Our target is the PRC barrel domain of RimM, a ribosome maturation factor from Natranaerobius thermophilus. The site is a stretch of beta strands and neighbouring loops, where hydrophobic and charged side chains lie close together.

Here is the target: EEDEYYFDQITGLSVVTVEDEFLGTVTNIYQTGSNDVYEVSKEQDDKPILIPALYEVVKKIDLDEQIMIVDLPEGL

And here is the starting binder, a nanobody of 116 residues: QLQLVESGGGLVQAGGSMRLSCAASGTFSFLVMGWHRQAPGKQRELVAHILLGLILYDDSVKGRFTISRDNTKNTVYLQMNSLKVEDTAVYYCAASLLSNPGRYYWGQGTQVTVSS

A model of the two together, with the target as the first chain:
């Protein structure tokens, strides 16, 4: 189904900020009533970061290169 | 082993122009290629970079500097126009690889001095 294909496409992507700070990889996707939330974590037991799938936050998803680029507001 | 070689620095009068080049050795897949600078007594700061086609400029250079990349030569350029004394710094080429996002490789740096 389309939802399963979407999860397969996003899970495992490397996530970097627009300033090229590596945040980890997408390990899970939570669906809420308004927007998806990507769970991003590093291998070394880092506490996961929750990234809302919002236009102003997720700047690029490049499936060929397996990268997601995000612009995080200050304080997140 | 990845090596970055800068060229094009030097002395220039305020209002002038200068073009920096940085060539990367080898056959690597780059996540980021770009430029940082370090003015005397300051921390190294981003000037501009290309991140998978997304270009980011520091606000202080926007409209005056243009970054570009020649993928056939693994070369990134920084065209600097309308130079100000405040642009005086050591400019470093920076790159990161798709295989290891967030790890930067740096050139040795090239001095840009803008005289009034």
């Amino acid at each position: 189904e389309e939802d399963e294909y979407y999860f397969d496409q996003i899970t495992g992507l490397s996530v970097v900020t627009v300033e090229d700070e590596f945040l980890g990889t997408v390990t899970n996707i939570y669906q809420t009533g308004s927007n998806d939330v990507y769970e991003v974590s590093k291998e070394q037991d880092d506490k996961p970061i929750l990234i809302p799938a919002l236009y102003e936050v997720v700047k690029k998803i490049d499936l060929d290169e397996q990268i997601m680029i995000v612009d995080l507001p200050e304080g997140l | 082993q990845l090596q970055l070689v800068e060229s094009g620095g030097g002395l220039v009068q305020a209002g002038g122009s200068m073009r920096l080049s940085c060539a990367a050795s080898g056959t690597f897949s780059f996540l980021v290629m770009g430029w940082h600078r370090q003015a005397p007594g300051k921390q190294r700061e981003l000037v501009a970079h290309i991140l998978l086609g997304l270009i980011l400029y520091d606000d202080s250079v926007k409209g005056r500097f243009t970054i570009s990349r020649d993928n056939t030569k693994n070369t990134v350029y920084l065209q600097m126009n309308s130079l100000k004394v405040e642009d005086t710094a050591v400019y470093y080429c920076a790159a990161s690889l798709l295989s290891n996002p967030g790890r930067y490789y740096w050139g040795q740096g090239t001095q840009v001095t803008v005289s009034s």

The target's strands present Val16, Lys60, Ile67 and Ile69, while its loops supply Val18, Glu19, Asp20, Phe22 and Glu65. Numbering runs sequentially along each chain, with no antibody scheme. Every structure and every change in binding is computed by a model, not measured. Each trial is compared with the best design so far, which we call the parent.

We begin with p.Leu54Tyr in the binder's CDR2, where the leucine rests against the target's Lys60 and Ile69. The prediction is that the nanobody binds about as well as before, so the parent stays. The model cannot place this variant reliably, which leaves us unable to say what the tyrosine touches.

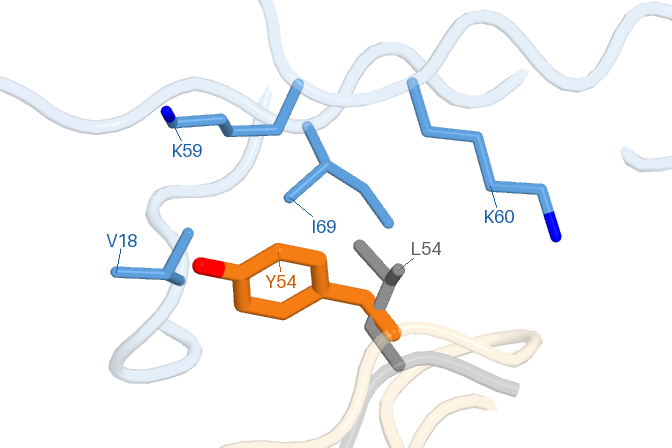
The p.Leu54Tyr edit, with the old side chain in gray, the new one in orange, and target residues Val18, Lys59, Lys60 and Ile69 in blue. Each close-up shows one of several predicted models, with close polar atoms joined by dashes; the description keeps to bonds found in a majority of the models.

Next is p.Ser29Asp, at a CDR1 serine with no consistent target contact. Predicted affinity turns out essentially unchanged, and the edit is not kept. The aspartate finds no steady partner either, which probably explains the indifference, although the binder's Leu51 does pick up a contact with the target's Asp20.

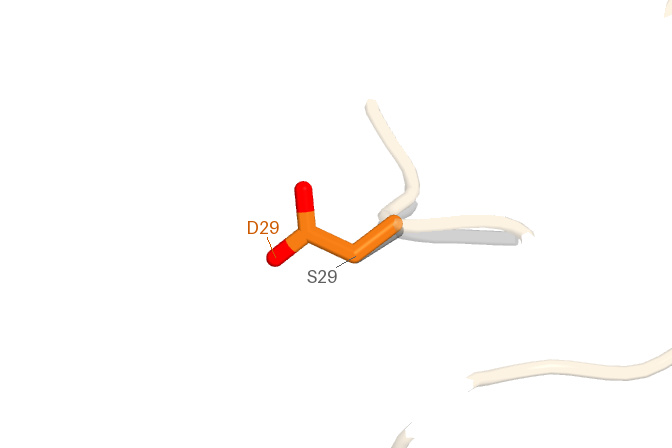
The p.Ser29Asp edit, with no target residue near enough to be drawn.

In CDR3, p.Ser96Val replaces a serine that hydrogen-bonds to the target's Asp20. In the model, this variant looks like a worse binder than the parent. Its position on the target is uncertain, but valine has no hydroxyl to offer a carboxylate, and its branched side chain may be an awkward fit.

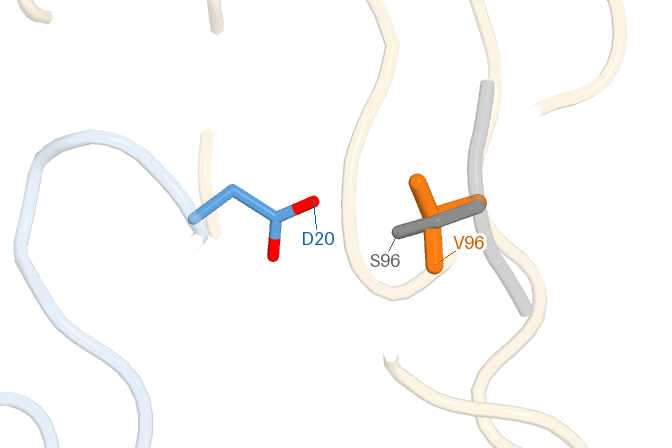
The p.Ser96Val edit beside the target's Asp20.

Further along CDR3, p.Gly102Ile changes a glycine that only grazes the target's Asp20 and Phe22. Due to this edit, the predicted interaction is undermined. We have no trustworthy structure, but isoleucine may need more room than there is, or disfavor a backbone shape that glycine allows.

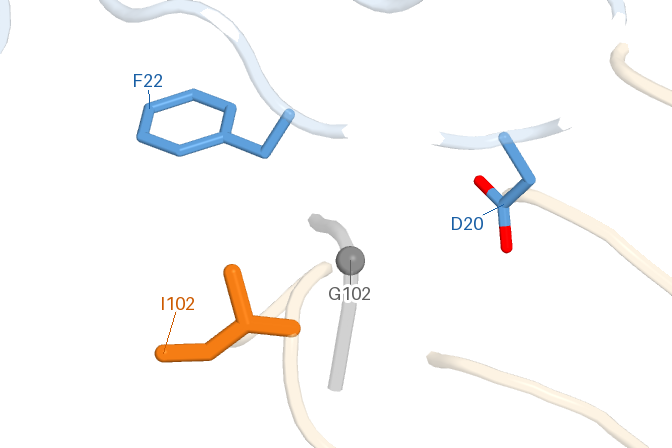
The p.Gly102Ile edit with the target's Asp20 and Phe22.

Now take p.Leu52Val in CDR2. This leucine lies against the target's Glu65, Ile67 and Ile69, while its backbone hydrogen-bonds to the target's Lys60. The edit is predicted to make the nanobody bind worse. The new contacts are unresolved, though the shorter valine plausibly fails to reach the isoleucines.

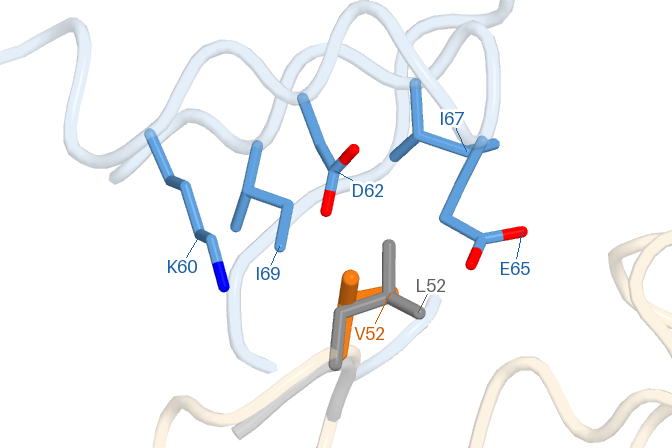
The p.Leu52Val edit among target residues Lys60, Asp62, Glu65, Ile67 and Ile69.

Next door, p.Gly53His alters a glycine that just brushes the target's Lys60. Computed affinity turns out lower, and the model settles on no clear arrangement. A histidine ring might crowd the lysine or reshape CDR2, but so faint an original contact cannot tell us which.

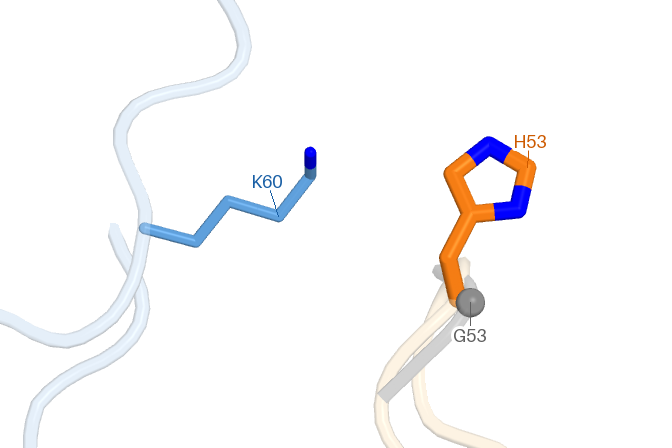
The p.Gly53His edit near the target's Lys60.

With p.Leu52Phe we return to the leucine that meets the target's Lys60, Glu65, Ile67 and Ile69. The modelled variant looks like a weaker binder than the parent, and its placement is unreliable. Valine and phenylalanine are both hydrophobic and both lose ground, which suggests that shape matters here as well as greasiness.

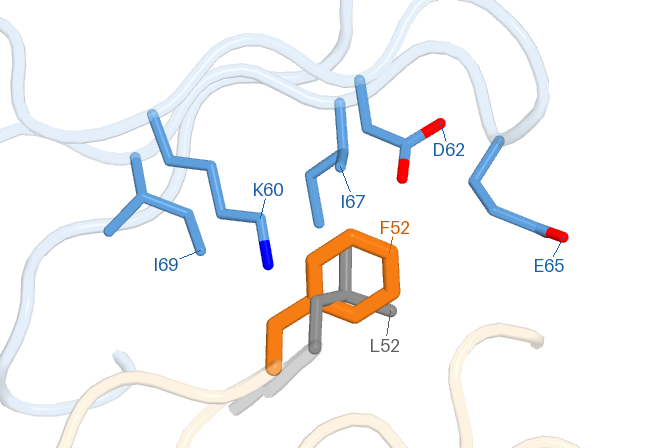
The p.Leu52Phe edit among target residues Lys60, Asp62, Glu65, Ile67 and Ile69.

Over in CDR1, p.Leu31Asp replaces a leucine that leans on the target's Ile67. With this edit, the computed interaction is weakened. No dependable complex emerges. The likely trouble is that a carboxylate gives up favorable contact with water when it approaches an isoleucine, and gets little in return.

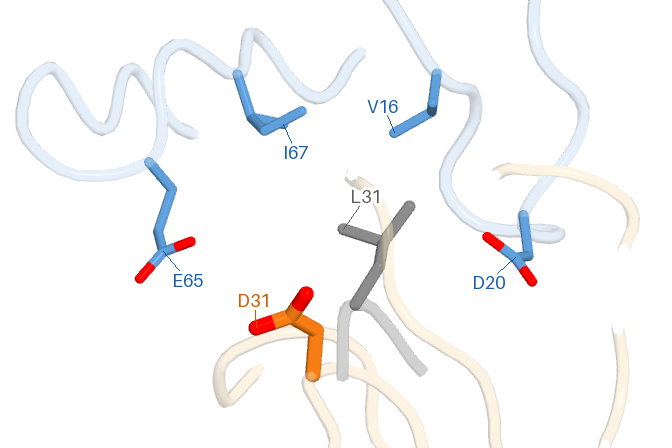
The p.Leu31Asp edit with target residues Val16, Asp20, Glu65 and Ile67.

The edit p.Ser96Tyr revisits the CDR3 serine and its hydrogen bond to the target's Asp20. According to the model, it makes the nanobody bind worse. We cannot read off new contacts. Tyrosine does keep a hydroxyl, but carries it at the far end of a ring, probably well beyond where the serine holds it.

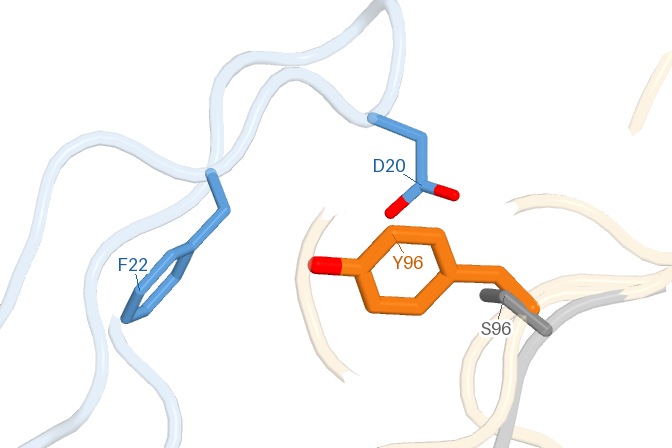
The p.Ser96Tyr variant laid onto the parent's pose, with the target's Asp20 and Phe22.

Still working from the starting design, we come to p.Leu98Ile, at a CDR3 leucine that touches the target's Glu65 and Ile67. Predicted affinity turns out higher, and this variant becomes the parent. The isoleucine keeps the contact with Glu65 but not with Ile67, and the binder's Leu52 also lets go of Glu65. Those losses do not explain the gain. Perhaps branching nearer the backbone suits the shape of this loop.

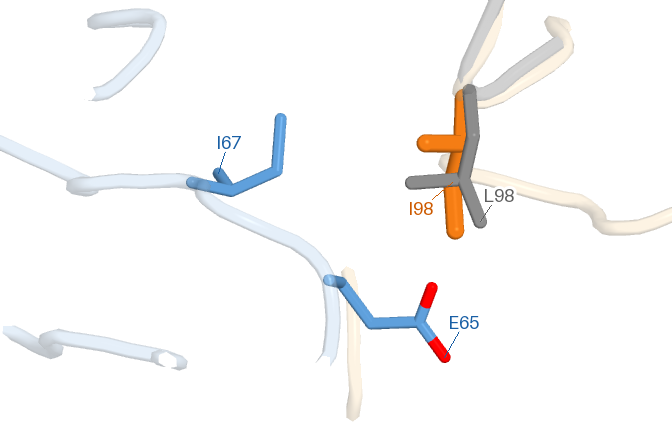
The p.Leu98Ile edit beside the target's Glu65 and Ile67.

On that parent, p.Leu51Ser changes a CDR2 leucine nestled among the target's Val16, Val18, Asp20 and Ile69. In the prediction, this variant looks like a far worse binder than the parent. Its binding geometry is undetermined, but a small polar serine would presumably leave that largely hydrophobic patch uncovered.

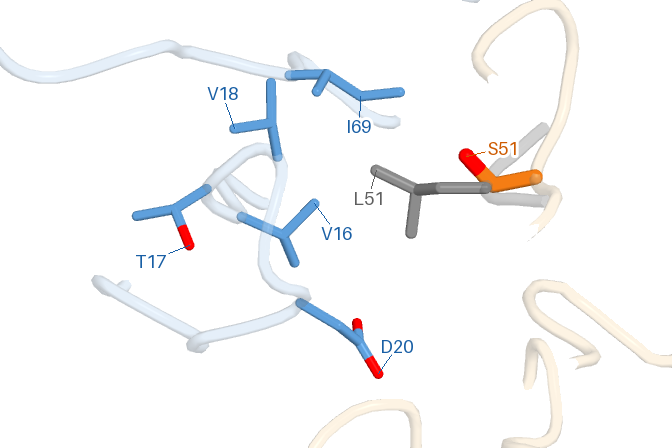
The p.Leu51Ser variant laid onto the parent's pose, with target residues Val16, Thr17, Val18, Asp20 and Ile69.

Now p.Ser96Tyr is tried with Ile98 present in the binder, the serine still hydrogen-bonding to the target's Asp20. Due to the edit, the modelled interaction is severely undermined. Once more there is no reliable structure. The same direction in both backgrounds supports the idea that a ring is too bulky here.

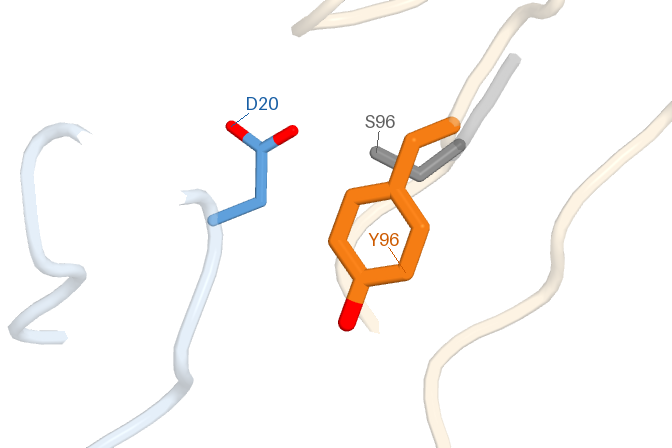
The p.Ser96Tyr edit beside the target's Asp20.

Also in CDR3, p.Tyr104Leu replaces a tyrosine that both presses against the target's Asp20 and hydrogen-bonds to it. The edit is predicted to make the nanobody bind better, and it is carried forward alongside p.Leu98Ile. The leucine hardly reaches Asp20, so the contacts alone do not account for the result. One possibility is that removing the ring eases crowding around the aspartate.

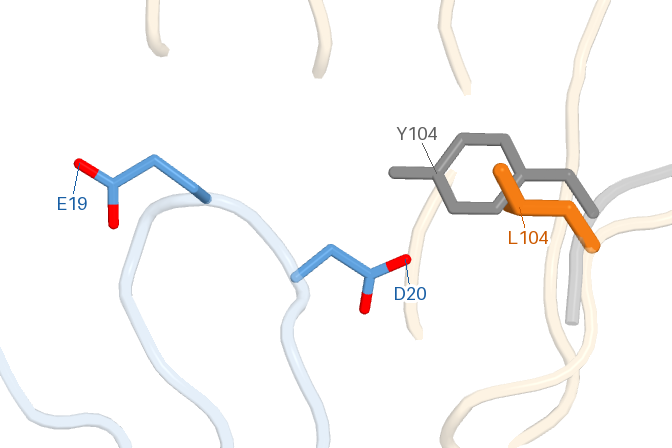
The p.Tyr104Leu edit with the target's Glu19 and Asp20.

Back in CDR2 we have p.Leu52Ile. In the current parent, this leucine sits on the target's Ile67 and Ile69 and retains its backbone hydrogen bond to Lys60. Modelled affinity turns out far lower, with no clear placement on the target. Since isoleucine and leucine are the same size, the position of the branch probably matters, and that may be part of valine's problem too.

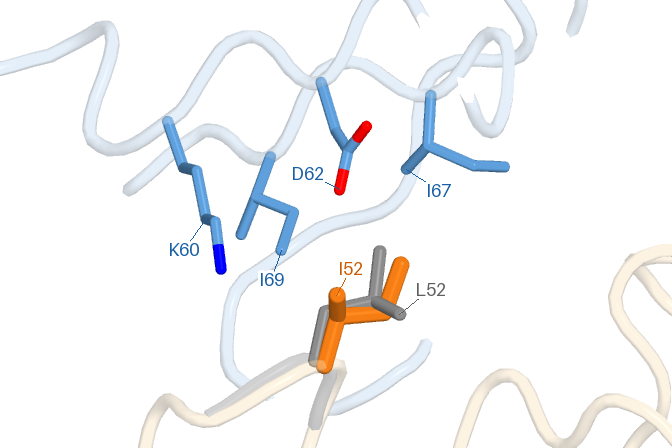
The p.Leu52Ile edit among target residues Lys60, Asp62, Ile67 and Ile69.

Then comes p.Leu31Tyr, at the CDR1 leucine resting on the target's Ile67. To the model, this variant looks like a much poorer binder than the parent, and its contacts cannot be assigned. Taken together with the aspartate trial, this suggests a spot suited to a nonpolar side chain of moderate size.

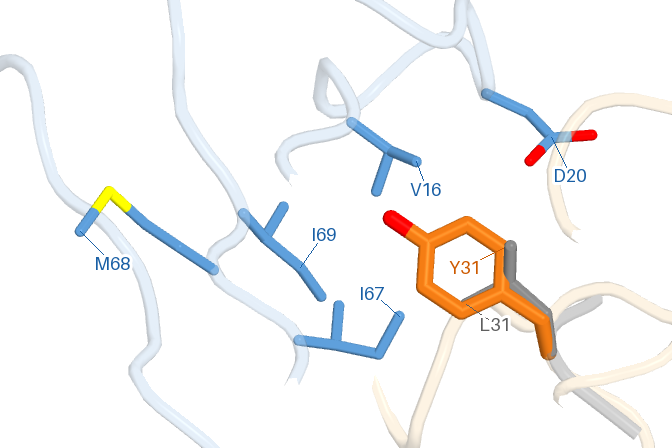
The p.Leu31Tyr variant laid onto the parent's pose, with target residues Val16, Asp20, Ile67, Met68 and Ile69.

Consider p.Ser96Met, in a parent where this CDR3 serine only skims the target's Asp20. With this edit, the predicted interaction is weakened. The methionine lies against Asp20, and the binder's His49 gains a hydrogen bond to the same aspartate, so added contacts need not mean improvement. Valine, tyrosine and methionine are all larger and less polar than serine, and that may be their shared drawback.

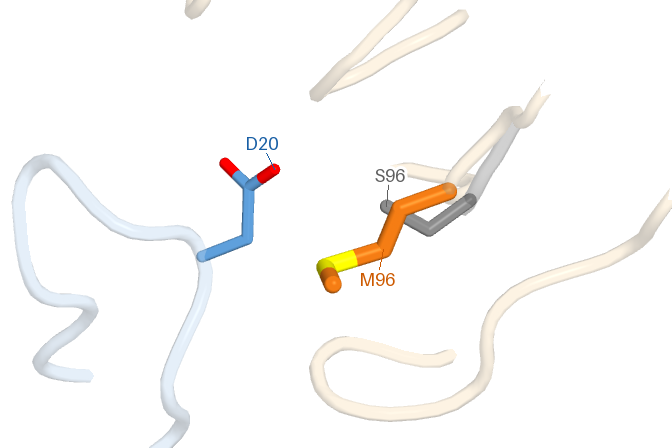
The p.Ser96Met edit beside the target's Asp20.

The edit p.Leu54Phe takes us to a CDR2 leucine that now rests on the target's Ile69. The prediction is that it makes the nanobody bind worse. Phenylalanine touches Ile69 as well, so the contacts offer no explanation. Nor can we simply blame the ring, since tyrosine comes out about level in the starting design.

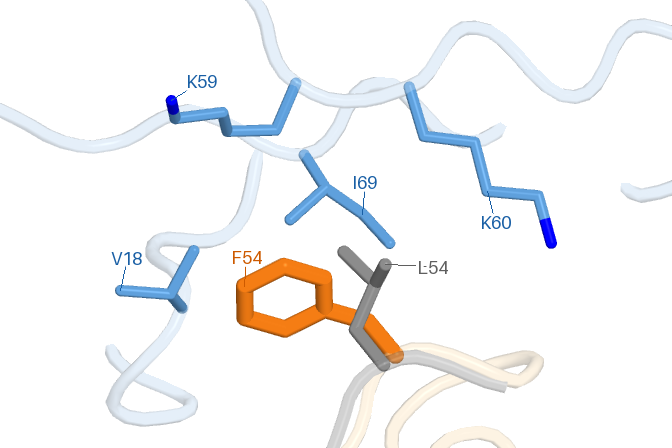
The p.Leu54Phe edit with target residues Val18, Lys59, Lys60 and Ile69.

At the same position, p.Leu54Trp again replaces the leucine lying on the target's Ile69. Computed affinity turns out much lower, and the variant has no well-defined position on the target. Tryptophan may exceed the available space, although size alone cannot explain why tyrosine fares better than phenylalanine. Their different parents may play a part.

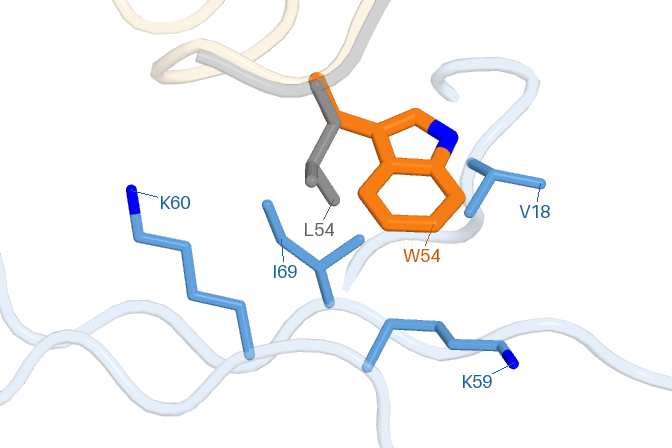
The p.Leu54Trp edit with target residues Val18, Lys59, Lys60 and Ile69.

In CDR1, p.Val32Ser changes a valine that sits against the target's Asp20. In the model, this variant looks like a far better binder than the parent, and the edit is kept. The serine hydrogen-bonds to Asp20, and so now does the backbone of the binder's Gly102, while the binder's Leu51 loses touch with the target's Val16. The likely reason is that a carboxylate enclosed in an interface needs hydrogen-bond donors to replace water. Serine supplies one, and its smaller size may let CDR3 approach with another.

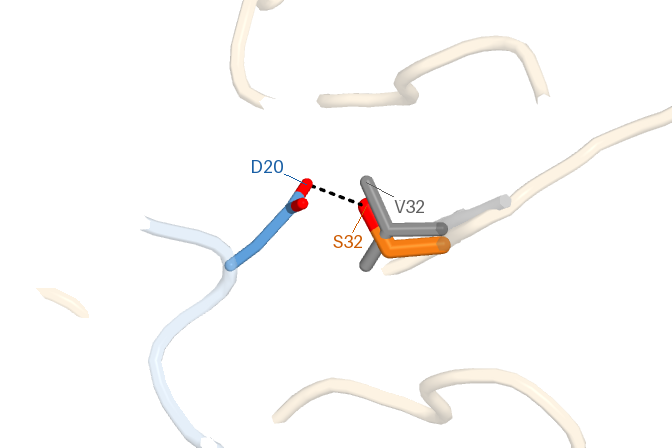
The p.Val32Ser edit beside the target's Asp20.

The top-ranked design in this series is therefore p.Val32Ser + p.Leu98Ile + p.Tyr104Leu. It is predicted to bind far better than the starting design, and its interface is modelled with confidence.

Here is its sequence: QLQLVESGGGLVQAGGSMRLSCAASGTFSFLSMGWHRQAPGKQRELVAHILLGLILYDDSVKGRFTISRDNTKNTVYLQMNSLKVEDTAVYYCAASLISNPGRLYWGQGTQVTVSS

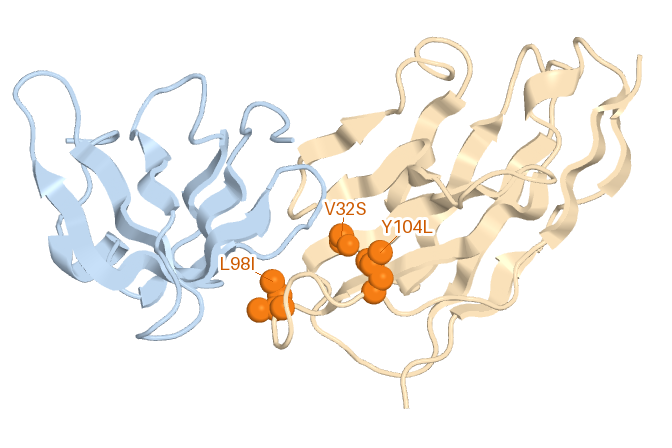
The whole final complex, with the target in pale blue, the binder in pale orange, and the side chains that differ from the start as orange spheres.

So what does this target want from a binder? Around the target's Asp20, the predictions favor small hydrogen-bond donors: the binder's Ser32 and Ser96, along with the backbone of Gly102. Nearby, at binder position 104, they prefer leucine to tyrosine, even at the price of a hydrogen bond.

On the hydrophobic surface formed by the target's Val18, Ile67 and Ile69, they favor leucines at binder positions 31, 51, 52 and 54, with the backbone of Leu52 bonded to the target's Lys60. Isoleucine is preferred at binder position 98, beside the target's Glu65. The binder's His49 bonds to the backbone of the target's Val18 and joins Leu56 against the target's Glu19, while the binder's Pro101 rests on the target's Phe22, though no trial tests those positions.

As for what to avoid in the binder, the predictions argue against bulk at 53, 96 and 102, a small polar residue at 51, aspartate or tyrosine at 31, and phenylalanine or tryptophan at 54. And at 52 they favor leucine itself, even over so close a relative as isoleucine.